Interface edits in a minibinder against a Methylobacterium DUF6894 protein

The target was a DUF6894 domain-containing protein from Methylobacterium.

Target sequence: MARYFFDIHNSKFSSRDTRGQECVGPDAVSECALRLLCDVARERPLEHMHSRLGATVRDESDDVVLTATVTLSTTWLDAA

Starting binder sequence: NLVKEFEELLEKELDKFEKKAEKGGDPEEALREVEKKLERIAKKYKKKVRDSGDDDEAVYLWATILIIFRNVKNDARQTAKRVKKERKKKKQQ

All structures and effects on binding were predicted by computation rather than measured.

1. The first mutant changed binder tyrosine 60 to asparagine. In the starting design, the initial baseline, this third-helix residue lay against target Phe13 and Ser15. The edit was predicted to be deleterious and was dropped. Asn60 still reached Phe13 but no longer Ser15, suggesting that the broad aromatic ring covered this target strand better than a short amide.

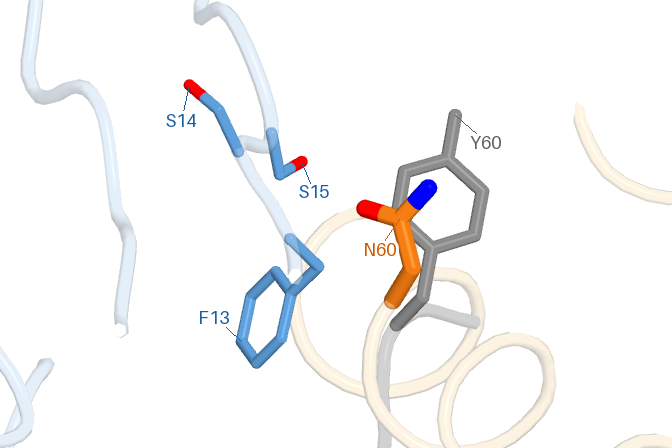
Tyrosine 60 to asparagine, with the old side chain gray, the new one orange and target Phe13, Ser14 and Ser15 blue. Here and below, any dashes link polar atoms that lie close in one sampled model; the text goes by what most predictions agree on, which may be fewer bonds.

2. Four edits came together: glutamate 11 to isoleucine, isoleucine 67 to alanine, arginine 70 to glutamate and asparagine 74 to glycine. Binder Glu11, on the first helix, had paired with target Arg19. The others had touched a patch including target Ile8, Leu36 and Gln21. A much weaker binder was expected, and the baseline stood. No reliable pose emerged, so the likely costs of lost packing and altered charge could not be separated.

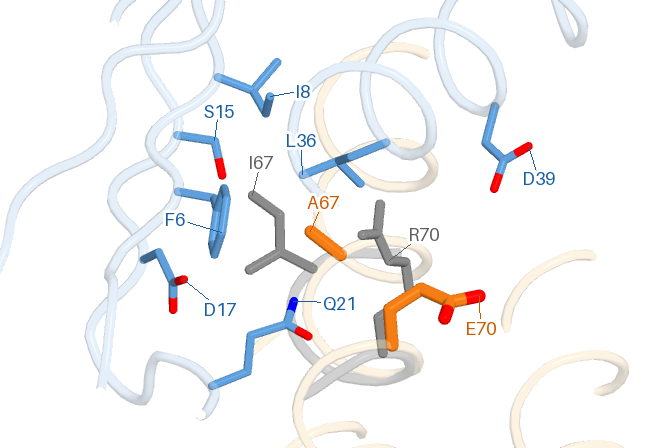
Isoleucine 67 to alanine and arginine 70 to glutamate, overlaid on the baseline pose near target Ile8, Leu36 and Asp39.

3. Asparagine 71 to tyrosine replaced a third-helix residue that hydrogen-bonded to target Asp17 and Gln21 and rested against Arg19 and Gly20. The modelled interface deteriorated sharply, and the edit was discarded. The binder could not be placed with confidence, possibly because the ring was too large to sit so near the target loop.

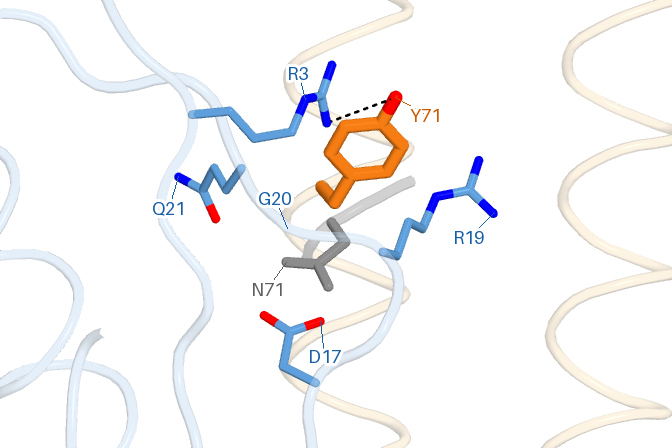
Asparagine 71 to tyrosine beside target Asp17, Arg19, Gly20 and Gln21.

4. One turn further along, aspartate 75 to asparagine removed the charge from a residue salt-bridged to target Arg3 and Arg19. This was predicted to be strongly deleterious, and Asp75 stayed. No dependable complex was obtained. Because the two side chains are nearly the same shape, the negative charge was probably what mattered.

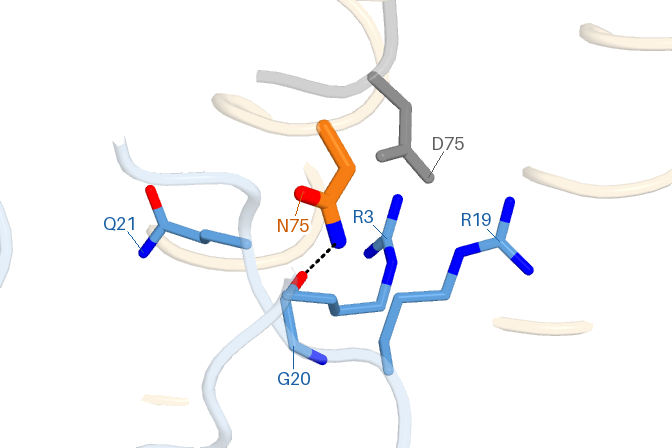
Aspartate 75 to asparagine with target Arg3 and Arg19.

5. Alanine 63 to leucine enlarged a third-helix side chain nestled against target Ile8, Phe13 and Val40. The mutant was expected to be a weaker binder and was set aside. Leu63 kept those neighbours and added target Ser15, while binder Asp55 lost its salt bridge to target Arg44. The extra bulk may have shifted the helix, despite suiting the nonpolar surroundings chemically.

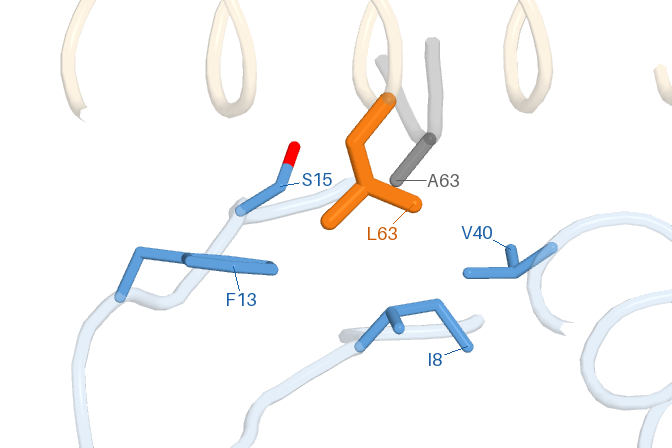
Alanine 63 to leucine among target Ile8, Phe13, Ser15 and Val40.

6. Asparagine 74 to lysine altered a third-helix residue that touched target Gln21 and hydrogen-bonded to the backbone of Glu22. Predicted binding became much weaker, leaving the baseline unchanged. The pose was uncertain, but a long, positive side chain plausibly could not reproduce the short amide's hydrogen bond.

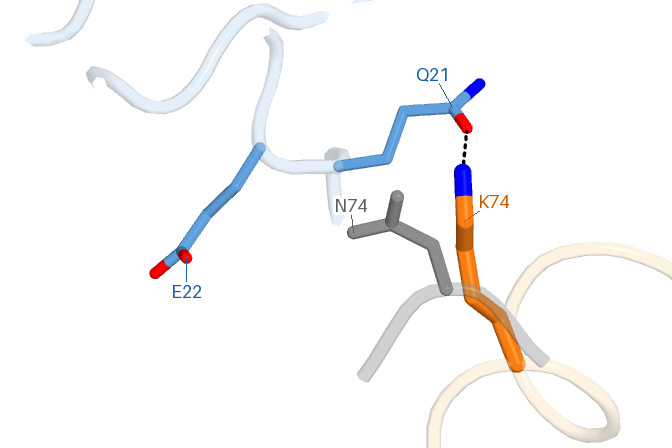
Asparagine 74 to lysine next to target Gln21 and Glu22.

7. This mutant combined threonine 64 to valine, arginine 70 to aspartate, asparagine 71 to glutamine and valine 72 to isoleucine. On the target, the original residues had contacted Ser15, the helix bearing Cys32 and Leu36, and the stretch from Asp17 to Gln21. The set was predicted to be highly deleterious and was not kept. Without a trustworthy pose, disrupted hydrogen bonding was only a possible cause, and no single edit could be blamed.

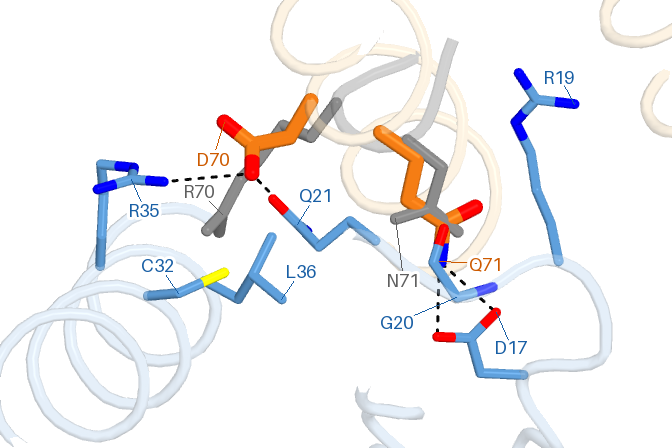
Asparagine 71 to glutamine and arginine 70 to aspartate near target Asp17, Gln21, Cys32 and Leu36.

8. Arginine 50 to isoleucine, on the second helix, accompanied alanine 63 to glutamine, asparagine 71 to histidine and aspartate 75 to serine. Their respective target partners had included Glu43, Phe13, Gln21 and Arg3. The modelled interface deteriorated severely, and all four were dropped. No clear binding arrangement remained. Removing the charge of binder Asp75 had been damaging alone and may have contributed again.

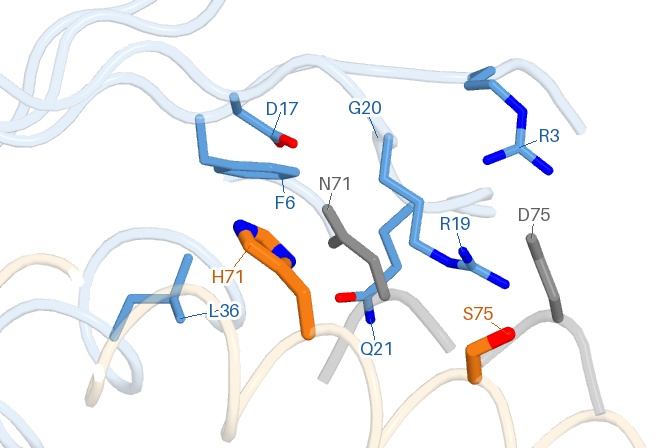
Asparagine 71 to histidine and aspartate 75 to serine with target Arg3, Asp17, Arg19 and Gln21.

9. Valine 72 to glutamate put an acid where the third helix leaned on target Arg19. The result was expected to be a far weaker binder, so Val72 remained. The complex was too uncertain to show new contacts. Nonpolar packing against the arginine may have been worth more than another negative charge near binder Glu11 and Asp75.

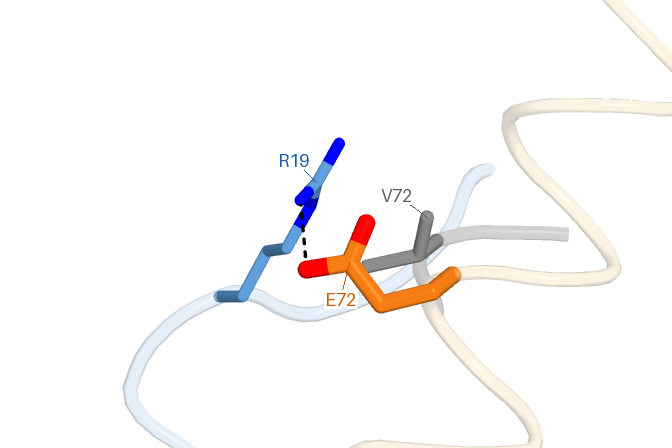
Valine 72 to glutamate beside target Arg19.

10. Asparagine 71 to aspartate exchanged the amide that bonded to target Asp17 and Gln21 for an acid of similar size. The edit was predicted to be beneficial, and this mutant became the baseline. Asp71 stayed against target Arg19 and Gly20 and gained a hydrogen bond to the Gly20 backbone, while binder Ile67 reached target Ser15. A carboxylate is a good acceptor for a backbone NH, which may have outweighed the nearby like charge of target Asp17.

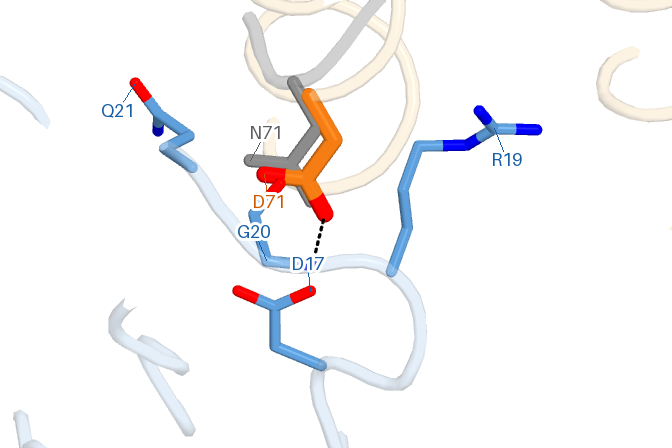
Asparagine 71 to aspartate with target Asp17, Arg19, Gly20 and Gln21.

11. Lysine 46 to arginine preserved the charge of a second-helix residue that lay against target Glu43 and formed a salt bridge with it. The modelled interface deteriorated greatly, and the edit was not retained. The binder had no convincing placement, and the earlier contacts did not explain so large an effect.

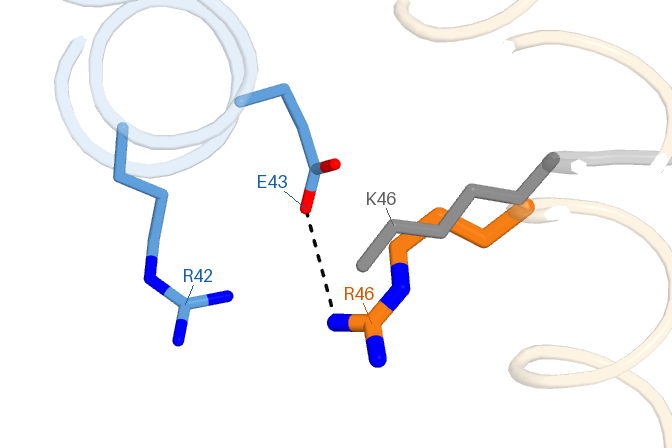
Lysine 46 to arginine near target Arg42 and Glu43.

12. The third helix received alanine 58 to tryptophan, valine 59 to asparagine, tryptophan 62 to asparagine and arginine 70 to histidine. Ala58 had touched target Arg44, and Val59 target Phe13, Arg44, Glu47 and His48. Trp62 had rested on target Glu43, and Arg70 had paired with target Asp39. A stronger binder was expected, and all four edits joined Asp71 in the baseline. Trp58 spanned target Glu43 and Arg44, Asn59 kept Phe13, and Asn62 kept Glu43. His70 lay against target Arg35 and Leu36 and hydrogen-bonded to Asp39. Better coverage of the target helix may have helped, as may the separation of binder Asp55 from like-charged target Glu47, but no edit was tested alone.

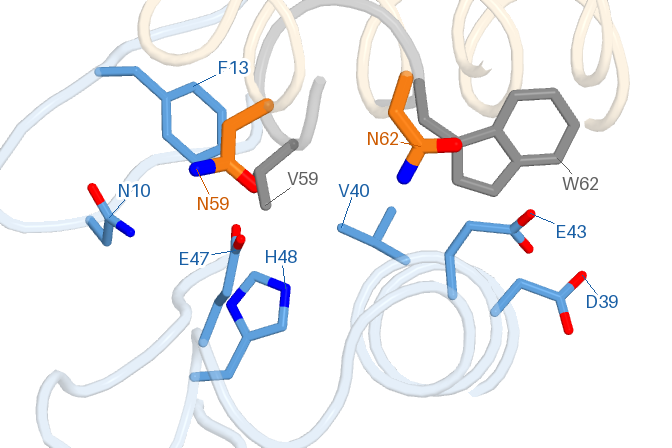
Valine 59 to asparagine and tryptophan 62 to asparagine near target Phe13, Val40, Glu43 and Glu47.

13. Arginine 50 to tryptophan was combined with tryptophan 58 to aspartate, alanine 63 to glycine and asparagine 74 to glutamine. Arg50 had only grazed target Arg44, whereas Trp58 had covered target Glu43 and Arg44, Ala63 had met target Ile8 and Phe13, and Asn74 had bonded to target Gln21. Predicted to be deleterious, the combination was rejected. Trp50 settled against target Arg44, and Gln74 touched target Gln21 and Cys32 without the hydrogen bond. Asp58 found no consistent partner and Gly63 made only faint contact, so lost packing probably outweighed the gains.

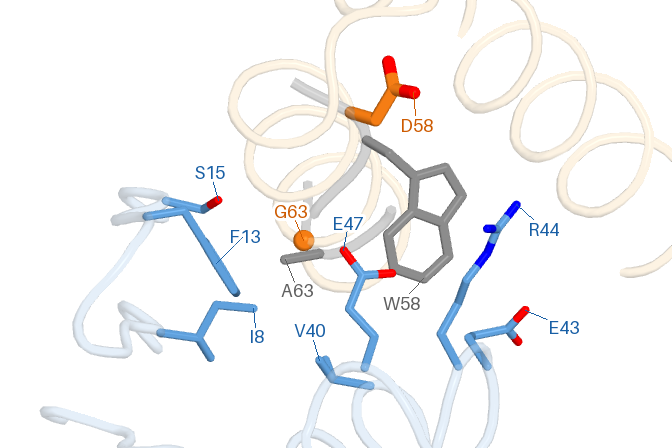
Alanine 63 to glycine and tryptophan 58 to aspartate with target Ile8, Phe13, Glu43 and Arg44.

14. The next mutant carried arginine 50 to lysine, threonine 64 to serine, isoleucine 67 to leucine and asparagine 74 to lysine. Arg50 had been peripheral, Thr64 and Asn74 had bonded to target Ser15 and Gln21 respectively, and Ile67 had sat among target Ile8, Ser15, Asp17 and Leu36. Binding was expected to be much weaker, and the baseline held. No credible pose was found. Lys74, damaging alone in mutant 6, was a plausible contributor.

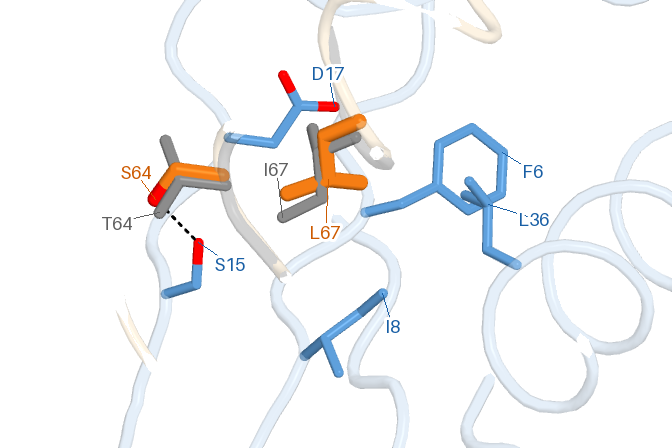
Isoleucine 67 to leucine and threonine 64 to serine beside target Ile8, Ser15, Asp17 and Leu36.

15. Lysine 46 to arginine was repeated on the current baseline, where the lysine paired with target Glu43 and lay near like-charged Arg42. The edit was predicted to be neutral and was not adopted. Arg46 reproduced both relationships, consistent with either positive residue serving here. The contrast with mutant 11 could reflect the surrounding sequence or uncertainty in the predictions.

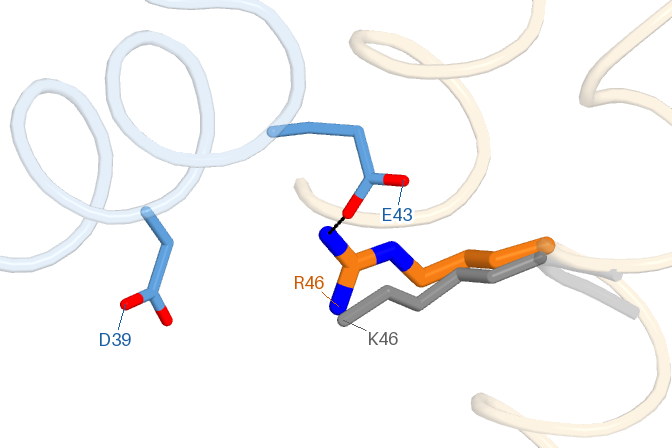
Lysine 46 to arginine with target Asp39 and Glu43.

16. Leucine 14 to phenylalanine, lysine 46 to glutamate, aspartate 71 to phenylalanine and glutamine 78 to histidine spanned three binder helices. Leu14 and Gln78 had merely brushed the target, while Lys46 had paired with target Glu43 and Asp71 had bonded to target Arg19, Gly20 and Gln21. The modelled interface deteriorated drastically, and nothing was carried forward. New contacts could not be assigned. A ring at position 71 echoed mutant 3, although the charge reversal at 46 may also have hurt.

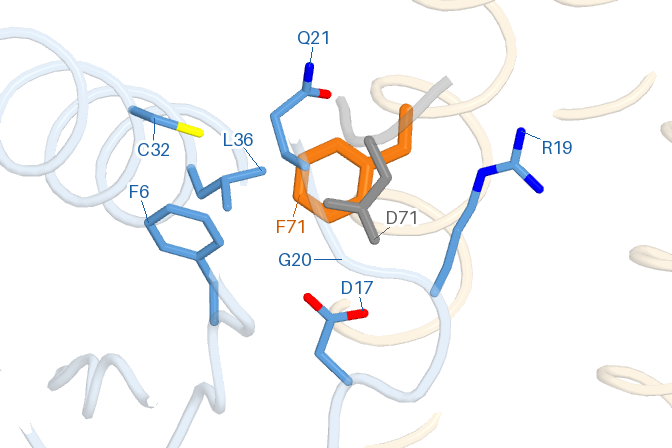
Aspartate 71 to phenylalanine near target Asp17, Arg19, Gly20 and Gln21.

17. Leucine 66 to valine shortened a third-helix side chain lying on target Asp39 and Val40. Expected binding was about the same, and Leu66 was kept. Val66 retained only Val40. Binder Asn62 and Asn74 gained hydrogen bonds to the target backbone while Asp71 lost those to target Arg19 and Gln21, changes that may have offset each other.

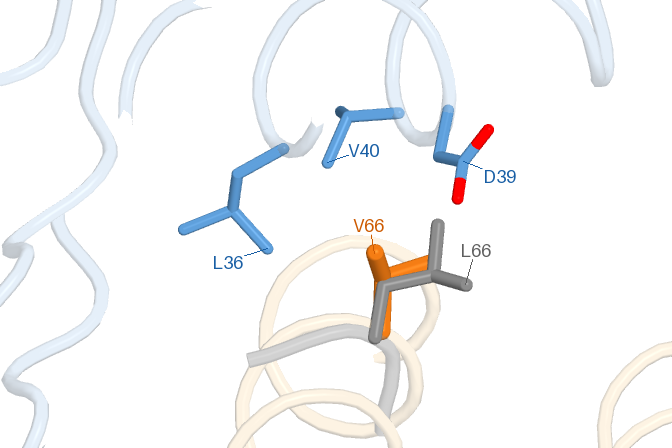
Leucine 66 to valine beside target Leu36, Asp39 and Val40.

18. Leucine 66 to asparagine made the same contact with target Asp39 and Val40 more polar. The predicted effect was neutral, and the baseline was unchanged. Asn66 touched both residues, binder Asn62 gained a bond to the target Val40 backbone, and binder Lys46 lost its salt bridge. Position 66 apparently did not require a hydrophobic side chain.

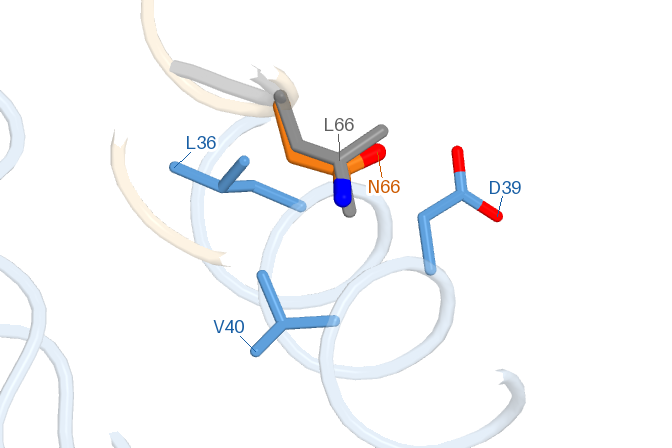
Leucine 66 to asparagine beside target Leu36, Asp39 and Val40.

The best design was mutant 12, which carried asparagine 71 to aspartate together with alanine 58 to tryptophan, valine 59 to asparagine, tryptophan 62 to asparagine and arginine 70 to histidine. Its interface was modelled with confidence, and it was expected to be a much stronger binder than the starting design.

Final binder sequence: NLVKEFEELLEKELDKFEKKAEKGGDPEEALREVEKKLERIAKKYKKKVRDSGDDDEWNYLNATILIIFHDVKNDARQTAKRVKKERKKKKQQ

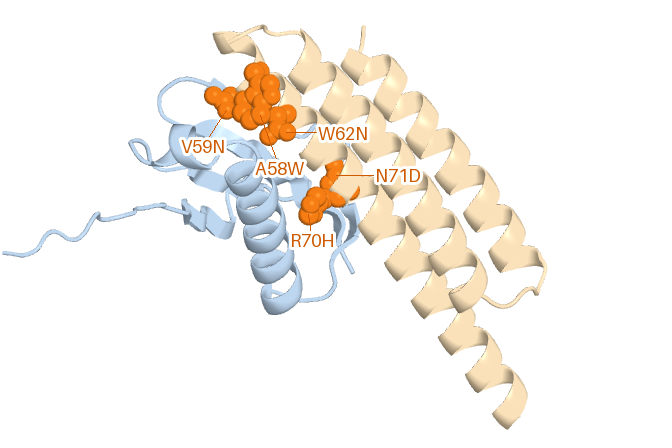
The final complex, with the target pale blue, the binder pale orange and side chains that differ from the start as orange spheres.

Overall, the predictions favored a binder whose third helix carried the interface and presented short side chains to the target's Arg19 to Glu22 segment. Single edits supported aspartate at binder position 71 for bonding to the loop backbone, valine at 72 against target Arg19, asparagine at 74 beside target Gln21, and a negative charge at 75 for target Arg3 and Arg19. Against the target's strands, they favored tyrosine over asparagine at 60 and a small alanine over leucine at 63.

Other preferences rested on combined edits. Binder Thr64 supplied a hydroxyl for target Ser15, and Ile67 offered a nonpolar surface to target Ile8 and Leu36. Binder Trp58, Asn59, Asn62 and His70 were favored as a group, mostly facing the target helix. Position 66 accepted leucine, valine or asparagine, while lysine was a more dependable partner than arginine for target Glu43 at position 46. The predictions argued most strongly against an aromatic ring at 71, glutamate at 72, lysine at 74 and loss of the charge at 75.